The binder covered a surface made of helices, the edge of a strand and neighbouring loops on a nuclease-related domain-containing protein from Paenibacillus thiaminolyticus. The binder was a nanobody of 120 residues, numbered here sequentially along the chain rather than by an antibody scheme.

Target sequence: MEKLCLHDVRVEYEDYVAQLDFVVISNKFTCILETKKLSGNITIDQDGNFVRTLKNRYGKEYKEGIYSPITQNARHIDIIKYVLSKELKINNMPILSLVVMANPKTIINKYRCPEEIEKSIIKYDQIKVTLAKISE

Starting binder: DVQLVESGGGLVQPGGSLRLSCAASGDLSRFFLVGWYRQAPGKQRELVATISSGGSTFYADSVKGRFTISRDNAKNTVYLQMNSLRPEDTAVYYCNAARLRPYLAFDHYWGQGTLVTVSS

The predicted pose of the binder on its target:
């Protein structure tokens, strides 16, 4: 399967700038790979927000929102669609996103997460299998 | 599928306010994101504001503090309150509903647009 993988991609359009970790381009789709190195216990809520449970130095638990792939992805997709259309004359390319969890010790609770978002959250060793599955 | 019909556009003086409405023909709660885009003459369509099914909002930097998005699920309608309008806000405003697909893809449904002109 022929794929082009680009690393540390900077995409600019007018006043918008996006820095992307990896972009995989094939004849069937374009996929953004965002790597995240997070620690601790992570819960993904029904809007796809990553929420970390922390303890203060007295042992009391509190929660902190740390990342939203939906918001970031929407901005990145708009820029990539523009670039594909204007620079490469590609107008109907499916654009997808994967969140790659780089820390193998991170514990992720996905039970409240919509299935469509859950499918996009993978570990490094799942990248090739996932891209092959999307290509089918 | 959903049909989206925008209203509330028009001519307004700088500093003025407008409220845009987007009526949906189907159940808007099926769509993970609903919101507003705009396209000024000679420019690409740009995201203005979105609201998720869980109520999370996003605003473009150019409209933060001046525009407010809201949704009324009982009326199946999305609103954009635009205050302190400027000539650079002149554009056709499009309602958008986005159905979430696997791998953070979206199917987008668009209205026909409503013109907002900010001029003396």

At the start, the binder's Phe32 and Leu33 in CDR1 lay against the target's Ile70. In CDR2, Ser52, Gly54 and Ser56 hydrogen-bonded to the target's Asp47, while CDR3 ran beside the target strand containing Ser97 and the helix containing Glu116. All structures and binding outcomes here were predictions, with no experiment behind them. Each variant was built on, and compared with, the best design so far, called the template.

Under the T50Q variant, interaction with the target was predicted to be essentially unaffected. The binder's Thr50, in CDR2, had no steady partner, and the longer glutamine only grazed the target's Arg75. Elsewhere the binder gained contacts with Arg75 and Ala74 but lost some with Glu116 and Ile117, which may have balanced out. The template stayed as it was.

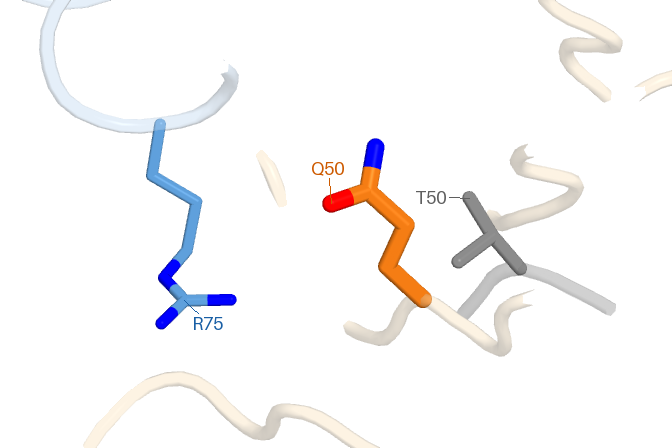
T50Q beside the target's Arg75, with the old side chain in gray, the new one in orange and target residues in blue. Throughout, dashed lines are the polar contacts of just the one model drawn; the text counts only contacts that most of the models share.

Seemingly, the P102I variant's predicted affinity was about the same as the template's. In CDR3, the proline had rested against the target's Glu116, whereas isoleucine leaned on Lys119. The binder's Tyr103 lost its backbone hydrogen bond to Glu116, and framework Gln44 gained a bond to the target's Glu14. One modest contact appeared to replace another, and the change was not kept.

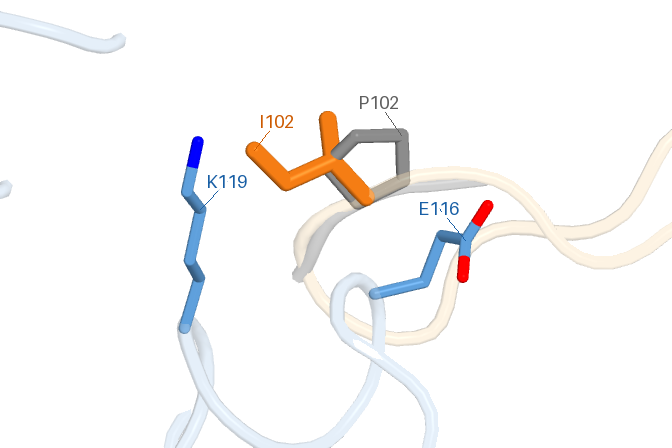
P102I with the target's Glu116 and Lys119.

Carrying L100Y and Y103L, the design was predicted to be a weaker binder than the template. In CDR3, Leu100 had lain against the target's Glu116 and Ile117, and Tyr103 had covered Leu96, Leu98, Lys119 and Ile134. The variant could not be placed reliably on the target. Crowding at position 100 or lost nonpolar coverage at 103 could each have been responsible.

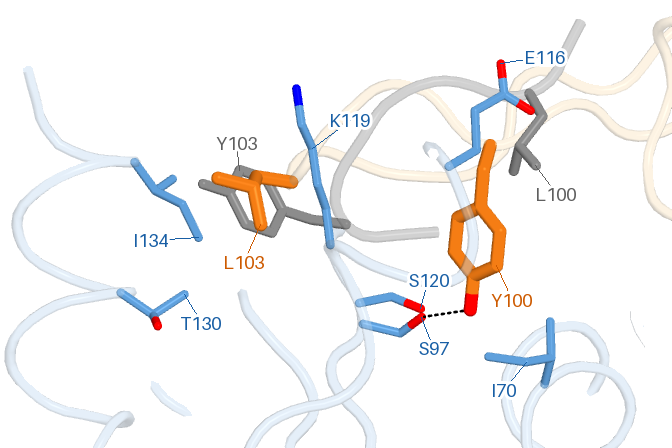
L100Y and Y103L among target residues including Ile70, Ser97, Glu116, Lys119 and Ile134.

S56D weakened predicted binding to the target. The binder's serine had hydrogen-bonded to the target's Asp47, and with aspartate in its place no dependable binding position emerged. Putting one carboxylate next to another plausibly turned an attraction into a repulsion.

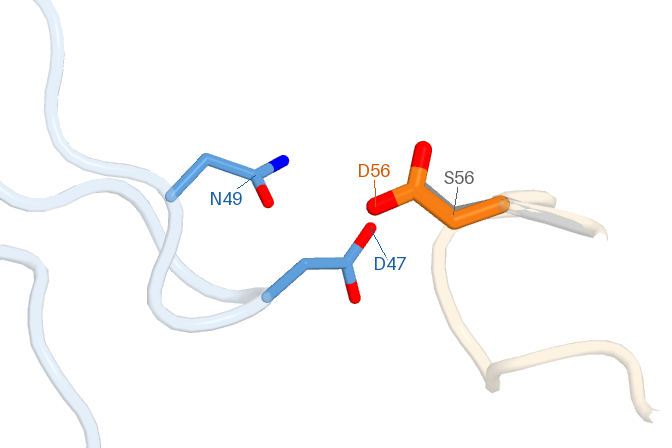
S56D laid onto the earlier design's pose, near the target's Asp47 and Asn49.

In silico, the G54Y variant's affinity declined relative to the template. Gly54 in CDR2 had bonded to the target's Asp47 through its backbone, and the tyrosine variant had no well-defined fit. Glycine permits tight turns and close approach, so a large ring may have distorted the loop or obstructed the target.

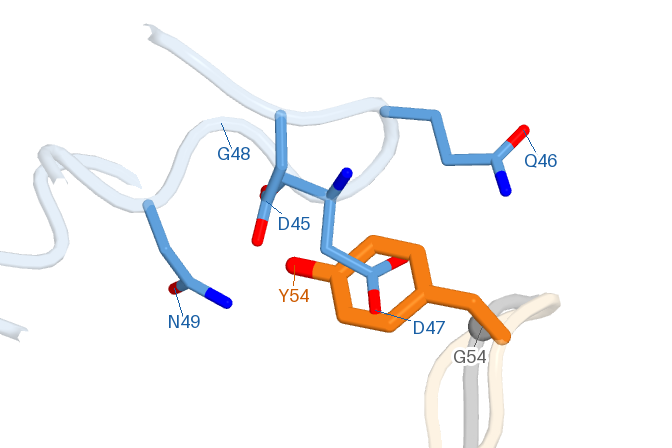
G54Y laid onto the earlier design's pose, beside the target's loop from Asp45 to Asn49.

The S56N and P102A form of the binder was expected to grip the target less tightly. It replaced both the hydroxyl that bonded to the target's Asp47 and the proline that met Glu116, and its placement became uncertain. Since position 102 had tolerated isoleucine and position 56 had not tolerated aspartate, suspicion fell on losing the serine, although the changes were not separated.

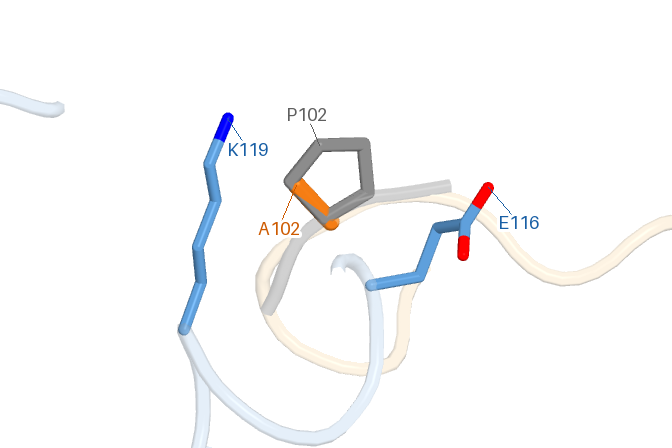
P102A with the target's Glu116 and Lys119.

Under the L104G variant, predicted interaction with the target was strongly favoured. The CDR3 leucine had touched the target's Ser97, Ile117 and Ser120. Glycine instead paired its backbone with that of Ser97 and also hydrogen-bonded to the side chains of Ser97 and Ser120. Removing the side chain apparently let the loop settle against the strand edge.

The binder's Leu33, Leu47 and Leu100 also gained contacts with the target's Thr71, Arg75 and Ile70 respectively, although Tyr103 lost its contact with Leu96 and its backbone bond to Glu116. This variant became the template.

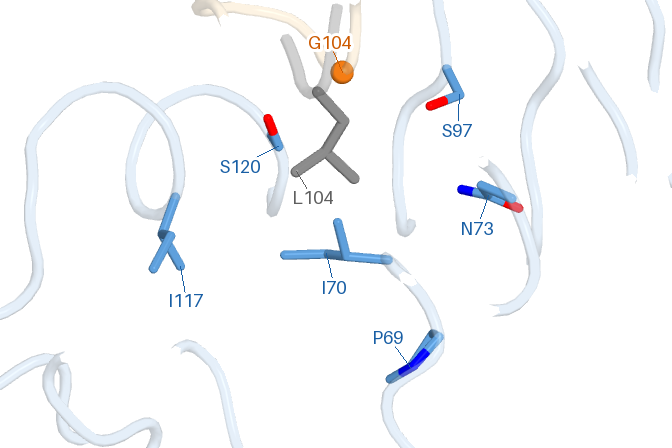
L104G among target residues including Ile70, Ser97, Ile117 and Ser120.

With T57Y, F58N and R101Q together, affinity was seemingly far lower than the template's in the prediction. In CDR2, Thr57 had lacked a steady partner and Phe58 had rested on the target's Arg75, while Arg101 in CDR3 had only brushed Glu116 and Ser120. Losing the aromatic contact was one possible cause, but no trustworthy complex emerged to show which change mattered.

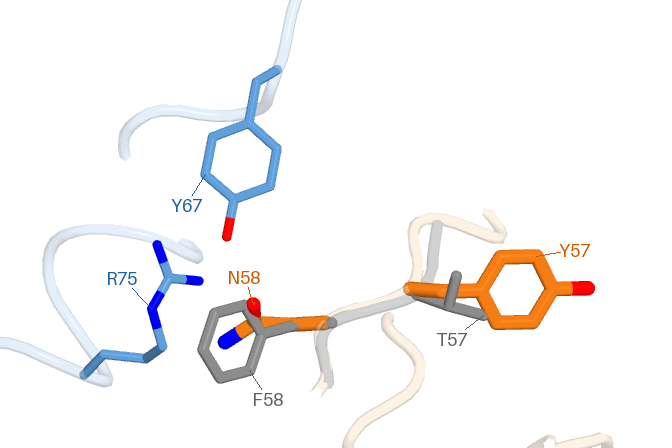
T57Y and F58N laid onto the earlier design's pose, with the target's Tyr67 and Arg75.

Carrying F32Y, S53R and F58N, the design was predicted to be a stronger binder than the template. Tyr32 kept the phenylalanine's contacts with the target's Ile70 and Thr71 and added a hydrogen bond to Ser68. Where Ser53 had merely grazed the target's Asp47, arginine lay along it and bonded to the backbone of Gln46, placing positive charge by an acidic residue. Asn58 gave up the contact with Arg75 and only skimmed Tyr67.

The new polar contacts probably outweighed that loss, though no single change could be credited. All three entered the template, showing that Asn58 could be accommodated.

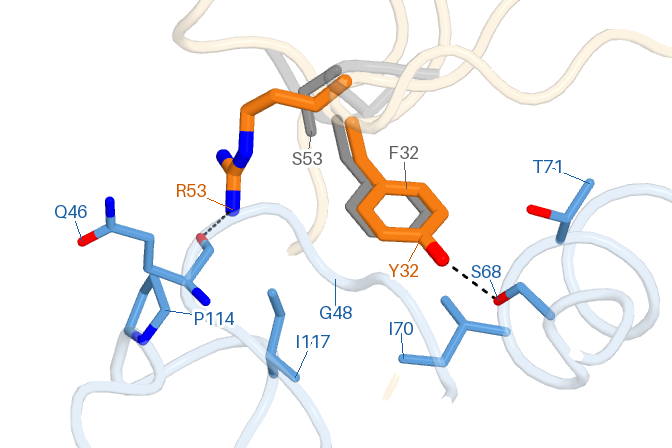
F32Y and S53R among target residues including Gln46, Ser68, Ile70 and Thr71.

G54Y with L100Y greatly weakened predicted binding. The binder's Gly54 had sat just within reach of the target's Asp47 and Asn49, and Leu100 had fitted against Ile70, Glu116 and Ile117. With both tyrosines, the binder found no convincing position. G54Y had already been unfavourable alone, so any further harm from L100Y remained uncertain.

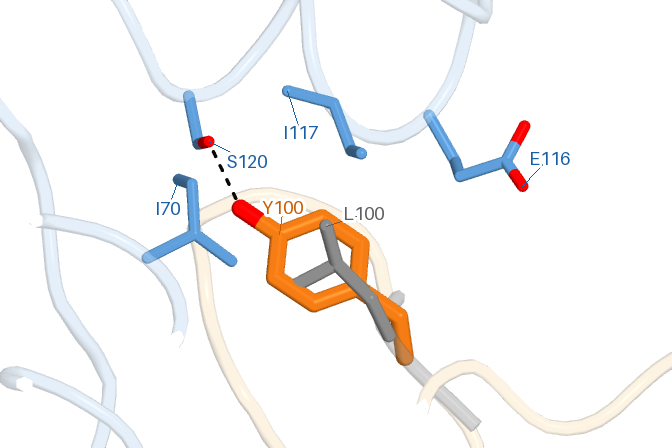
L100Y with the target's Ile70, Glu116, Ile117 and Ser120.

In silico, the affinity of the Y32N, N58L and A105I variant declined sharply relative to the template, and its arrangement on the target was unresolved. Asparagine at 32 removed the ring that had covered the target's Ile70 and Thr71 and the hydroxyl that had reached Ser68. Asn58 had only lightly touched Tyr67, but Ala105 lay by the target's Ile95, Leu96 and Ser97, where a branched side chain might have disturbed the backbone pairing. Either effect could have contributed.

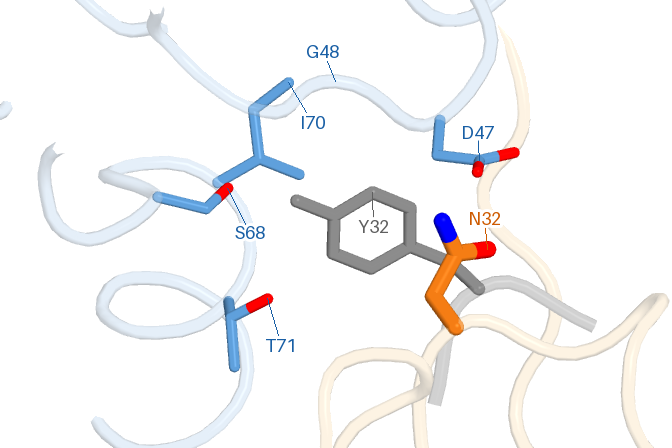
Y32N among target residues including Ser68, Ile70 and Thr71.

The F106L form of the binder was predicted to grip the target less tightly. In CDR3, leucine met the target's Ala74 and Ile77 just as phenylalanine had, and the binder even gained contacts with Thr71, Arg75 and Asp78. The contacts therefore did not explain the decline, though the broader ring may have filled this nonpolar patch better.

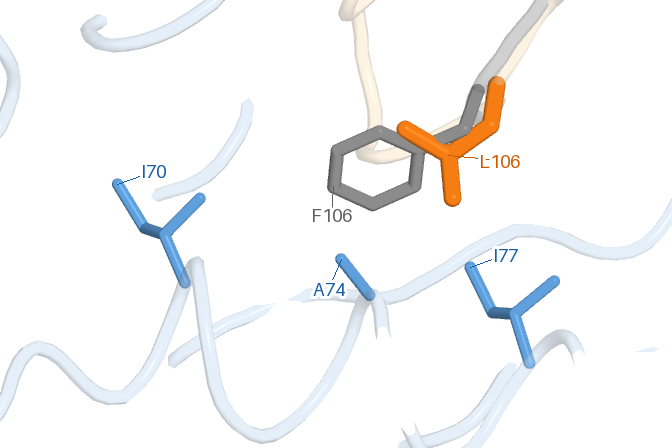
F106L with the target's Ile70, Ala74 and Ile77.

Under the R101Q variant, interaction with the target was computed to be about unchanged. Arginine and glutamine both only brushed the target's Glu116 and Ser120, suggesting that the positive charge contributed little despite the nearby acid. Arg101 stayed in the template.

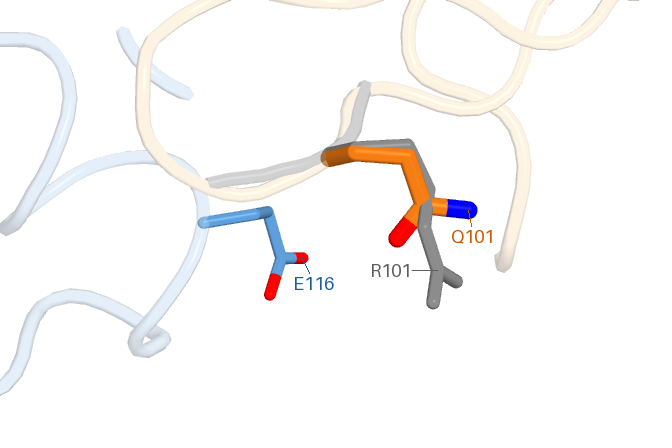
R101Q beside the target's Glu116.

Seemingly, the L33I, Y103N and G104N variant had a far lower predicted affinity than the template, with no settled binding geometry. Leu33 had touched the target's Thr71, Tyr103 had spread across Leu98, Lys119, Thr130 and Ile134, and both Tyr103 and Gly104 had paired with the backbone of Ser97. Shrinking the ring while putting a side chain back at 104 plausibly undid this anchor, though the individual effects were unknown.

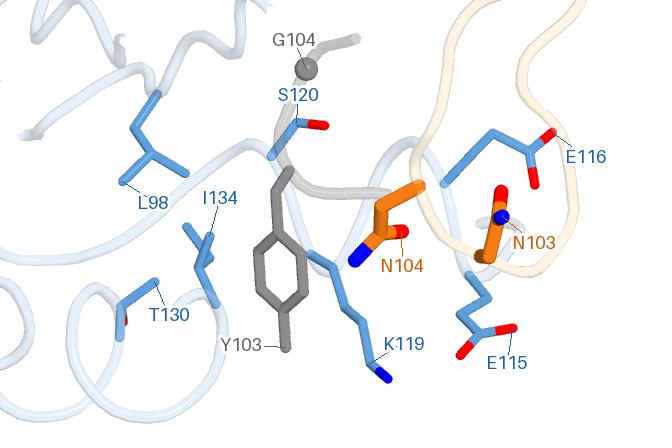
Y103N and G104N laid onto the earlier design's pose, with target residues including Leu98, Lys119, Ser120, Thr130 and Ile134.

Carrying T50Q and T57Y, the design was modelled as a stronger binder than the template. Neither CDR2 threonine had made a steady contact. Gln50 now grazed the target's Ala74 and Arg75, and Tyr57 hydrogen-bonded to Tyr67 through its own backbone. The binder's Tyr32 also gained a bond to Thr71, Ser56 met Tyr67, and framework Tyr37 met Asp78.

The gain may thus have come from a better seating of this whole face. T50Q had been neutral on an earlier template, and T57Y had appeared in an unfavourable combination, so context seemed to matter. Both changes were carried forward.

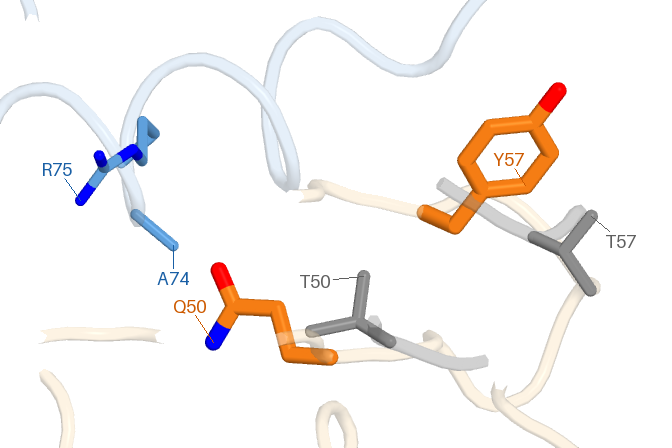
T50Q and T57Y, with the target's Ala74 and Arg75.

Y32F weakened predicted binding to the target. Without its hydroxyl, the CDR1 ring still lay on the target's Ile70 but lost the hydrogen bonds to Ser68 and Thr71. The binder's Ser56 also let go of Tyr67 and Thr71, and Tyr37 lost close contact with Asp78. This reversal isolated the hydroxyl's value and suggested that it helped hold neighbouring contacts in place.

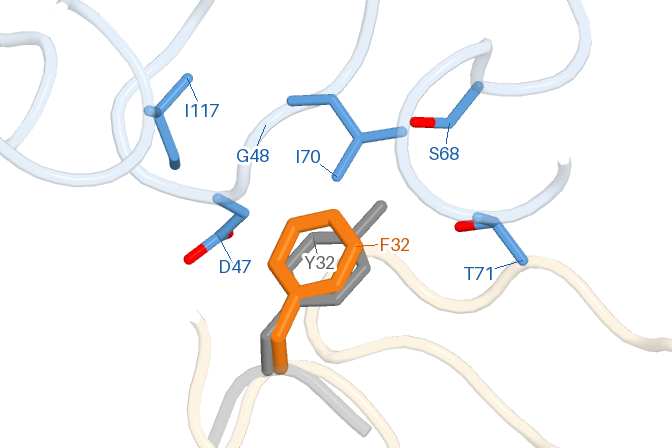
Y32F among target residues including Ser68, Ile70, Thr71 and Ile117.

In silico, the L33Y and F106M variant's affinity fell far below the template's. Leu33 had only skimmed the target's Thr71 and Ala74, whereas tyrosine pressed on Ala74. Met106 gave up the phenylalanine's hold on Ala74 and Ile77 and merely grazed Ile70 and Lys81. The framework lost contacts with the target's Arg75 and Asp78, and new contacts elsewhere, including a salt bridge from the binder's Arg53 to Glu116, did not compensate. The binder appeared to have shifted, through either change or both.

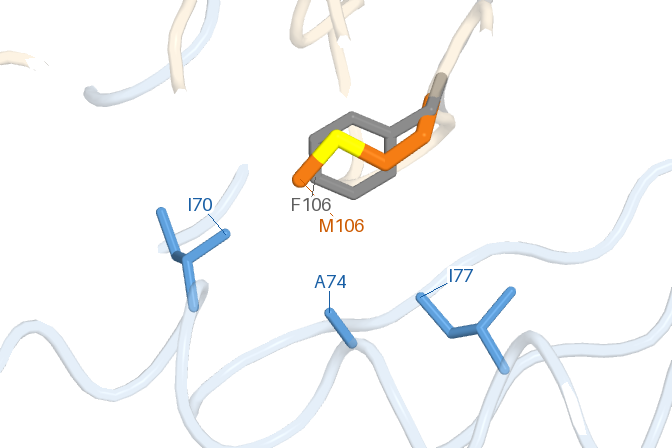
F106M with the target's Ile70, Ala74 and Ile77.

The Y32Q, R101S and G104D form of the binder was expected to grip the target far less tightly, and it could not be positioned with any certainty. Glutamine removed the aromatic contact with the target's Ile70 and Thr71, while aspartate put bulk and charge where glycine had bonded closely to Ser97 and Ser120. Both seemed likelier causes than the change at the peripheral Arg101.

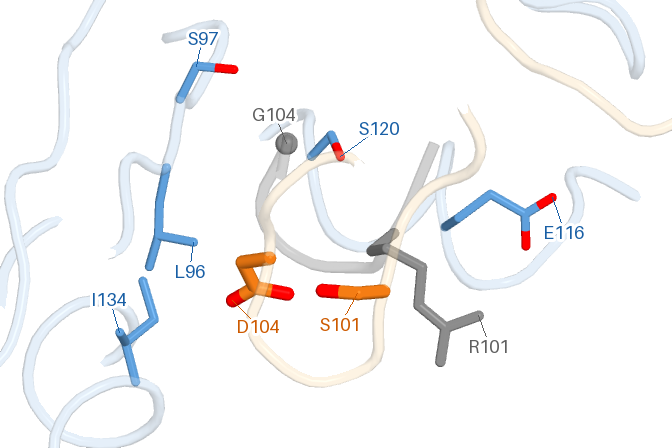
R101S and G104D laid onto the earlier design's pose, with the target's Leu96, Ser97, Glu116, Ser120 and Ile134.

The best design overall combined F32Y, T50Q, S53R, T57Y, F58N and L104G. It was predicted to bind far better than the starting nanobody, with a confidently modelled interface.

Final binder: DVQLVESGGGLVQPGGSLRLSCAASGDLSRFYLVGWYRQAPGKQRELVAQISRGGSYNYADSVKGRFTISRDNAKNTVYLQMNSLRPEDTAVYYCNAARLRPYGAFDHYWGQGTLVTVSS

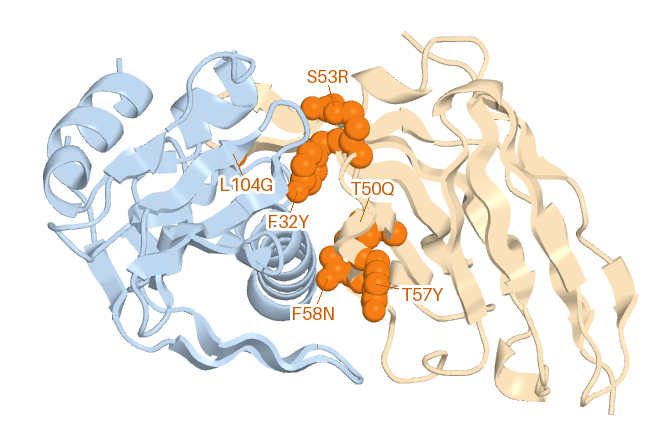
The final complex, with the target in pale blue, the binder in pale orange and side chains that differ from the start as orange spheres.

Above all, the predictions favoured a CDR3 backbone paired with the target's Ser97, with glycine at binder position 104 allowing close approach. Around it, the binder's Tyr103 covered Leu98, Lys119, Thr130 and Ile134, and Leu100 met Ile70, Glu116 and Ile117. Against the target's Ala74 and Ile77, phenylalanine at 106 was preferred to leucine. At position 32, tyrosine offered both a ring for Ile70 and a hydroxyl for Ser68 and Thr71.

In CDR2, the favoured arrangement had Arg53 forming a salt bridge with the target's Asp47, and Ser56, Tyr57 and Asn58 engaging Tyr67, Thr71 and Arg75, although the changes there were gained only in combination. Glutamine at 101 and isoleucine at 102 were tolerated without benefit. The predictions disfavoured a bulky residue at 54, an acid at 56 and a side chain at 104. They also went against every combination that put tyrosine at 100 or removed the ring at 32 or 103.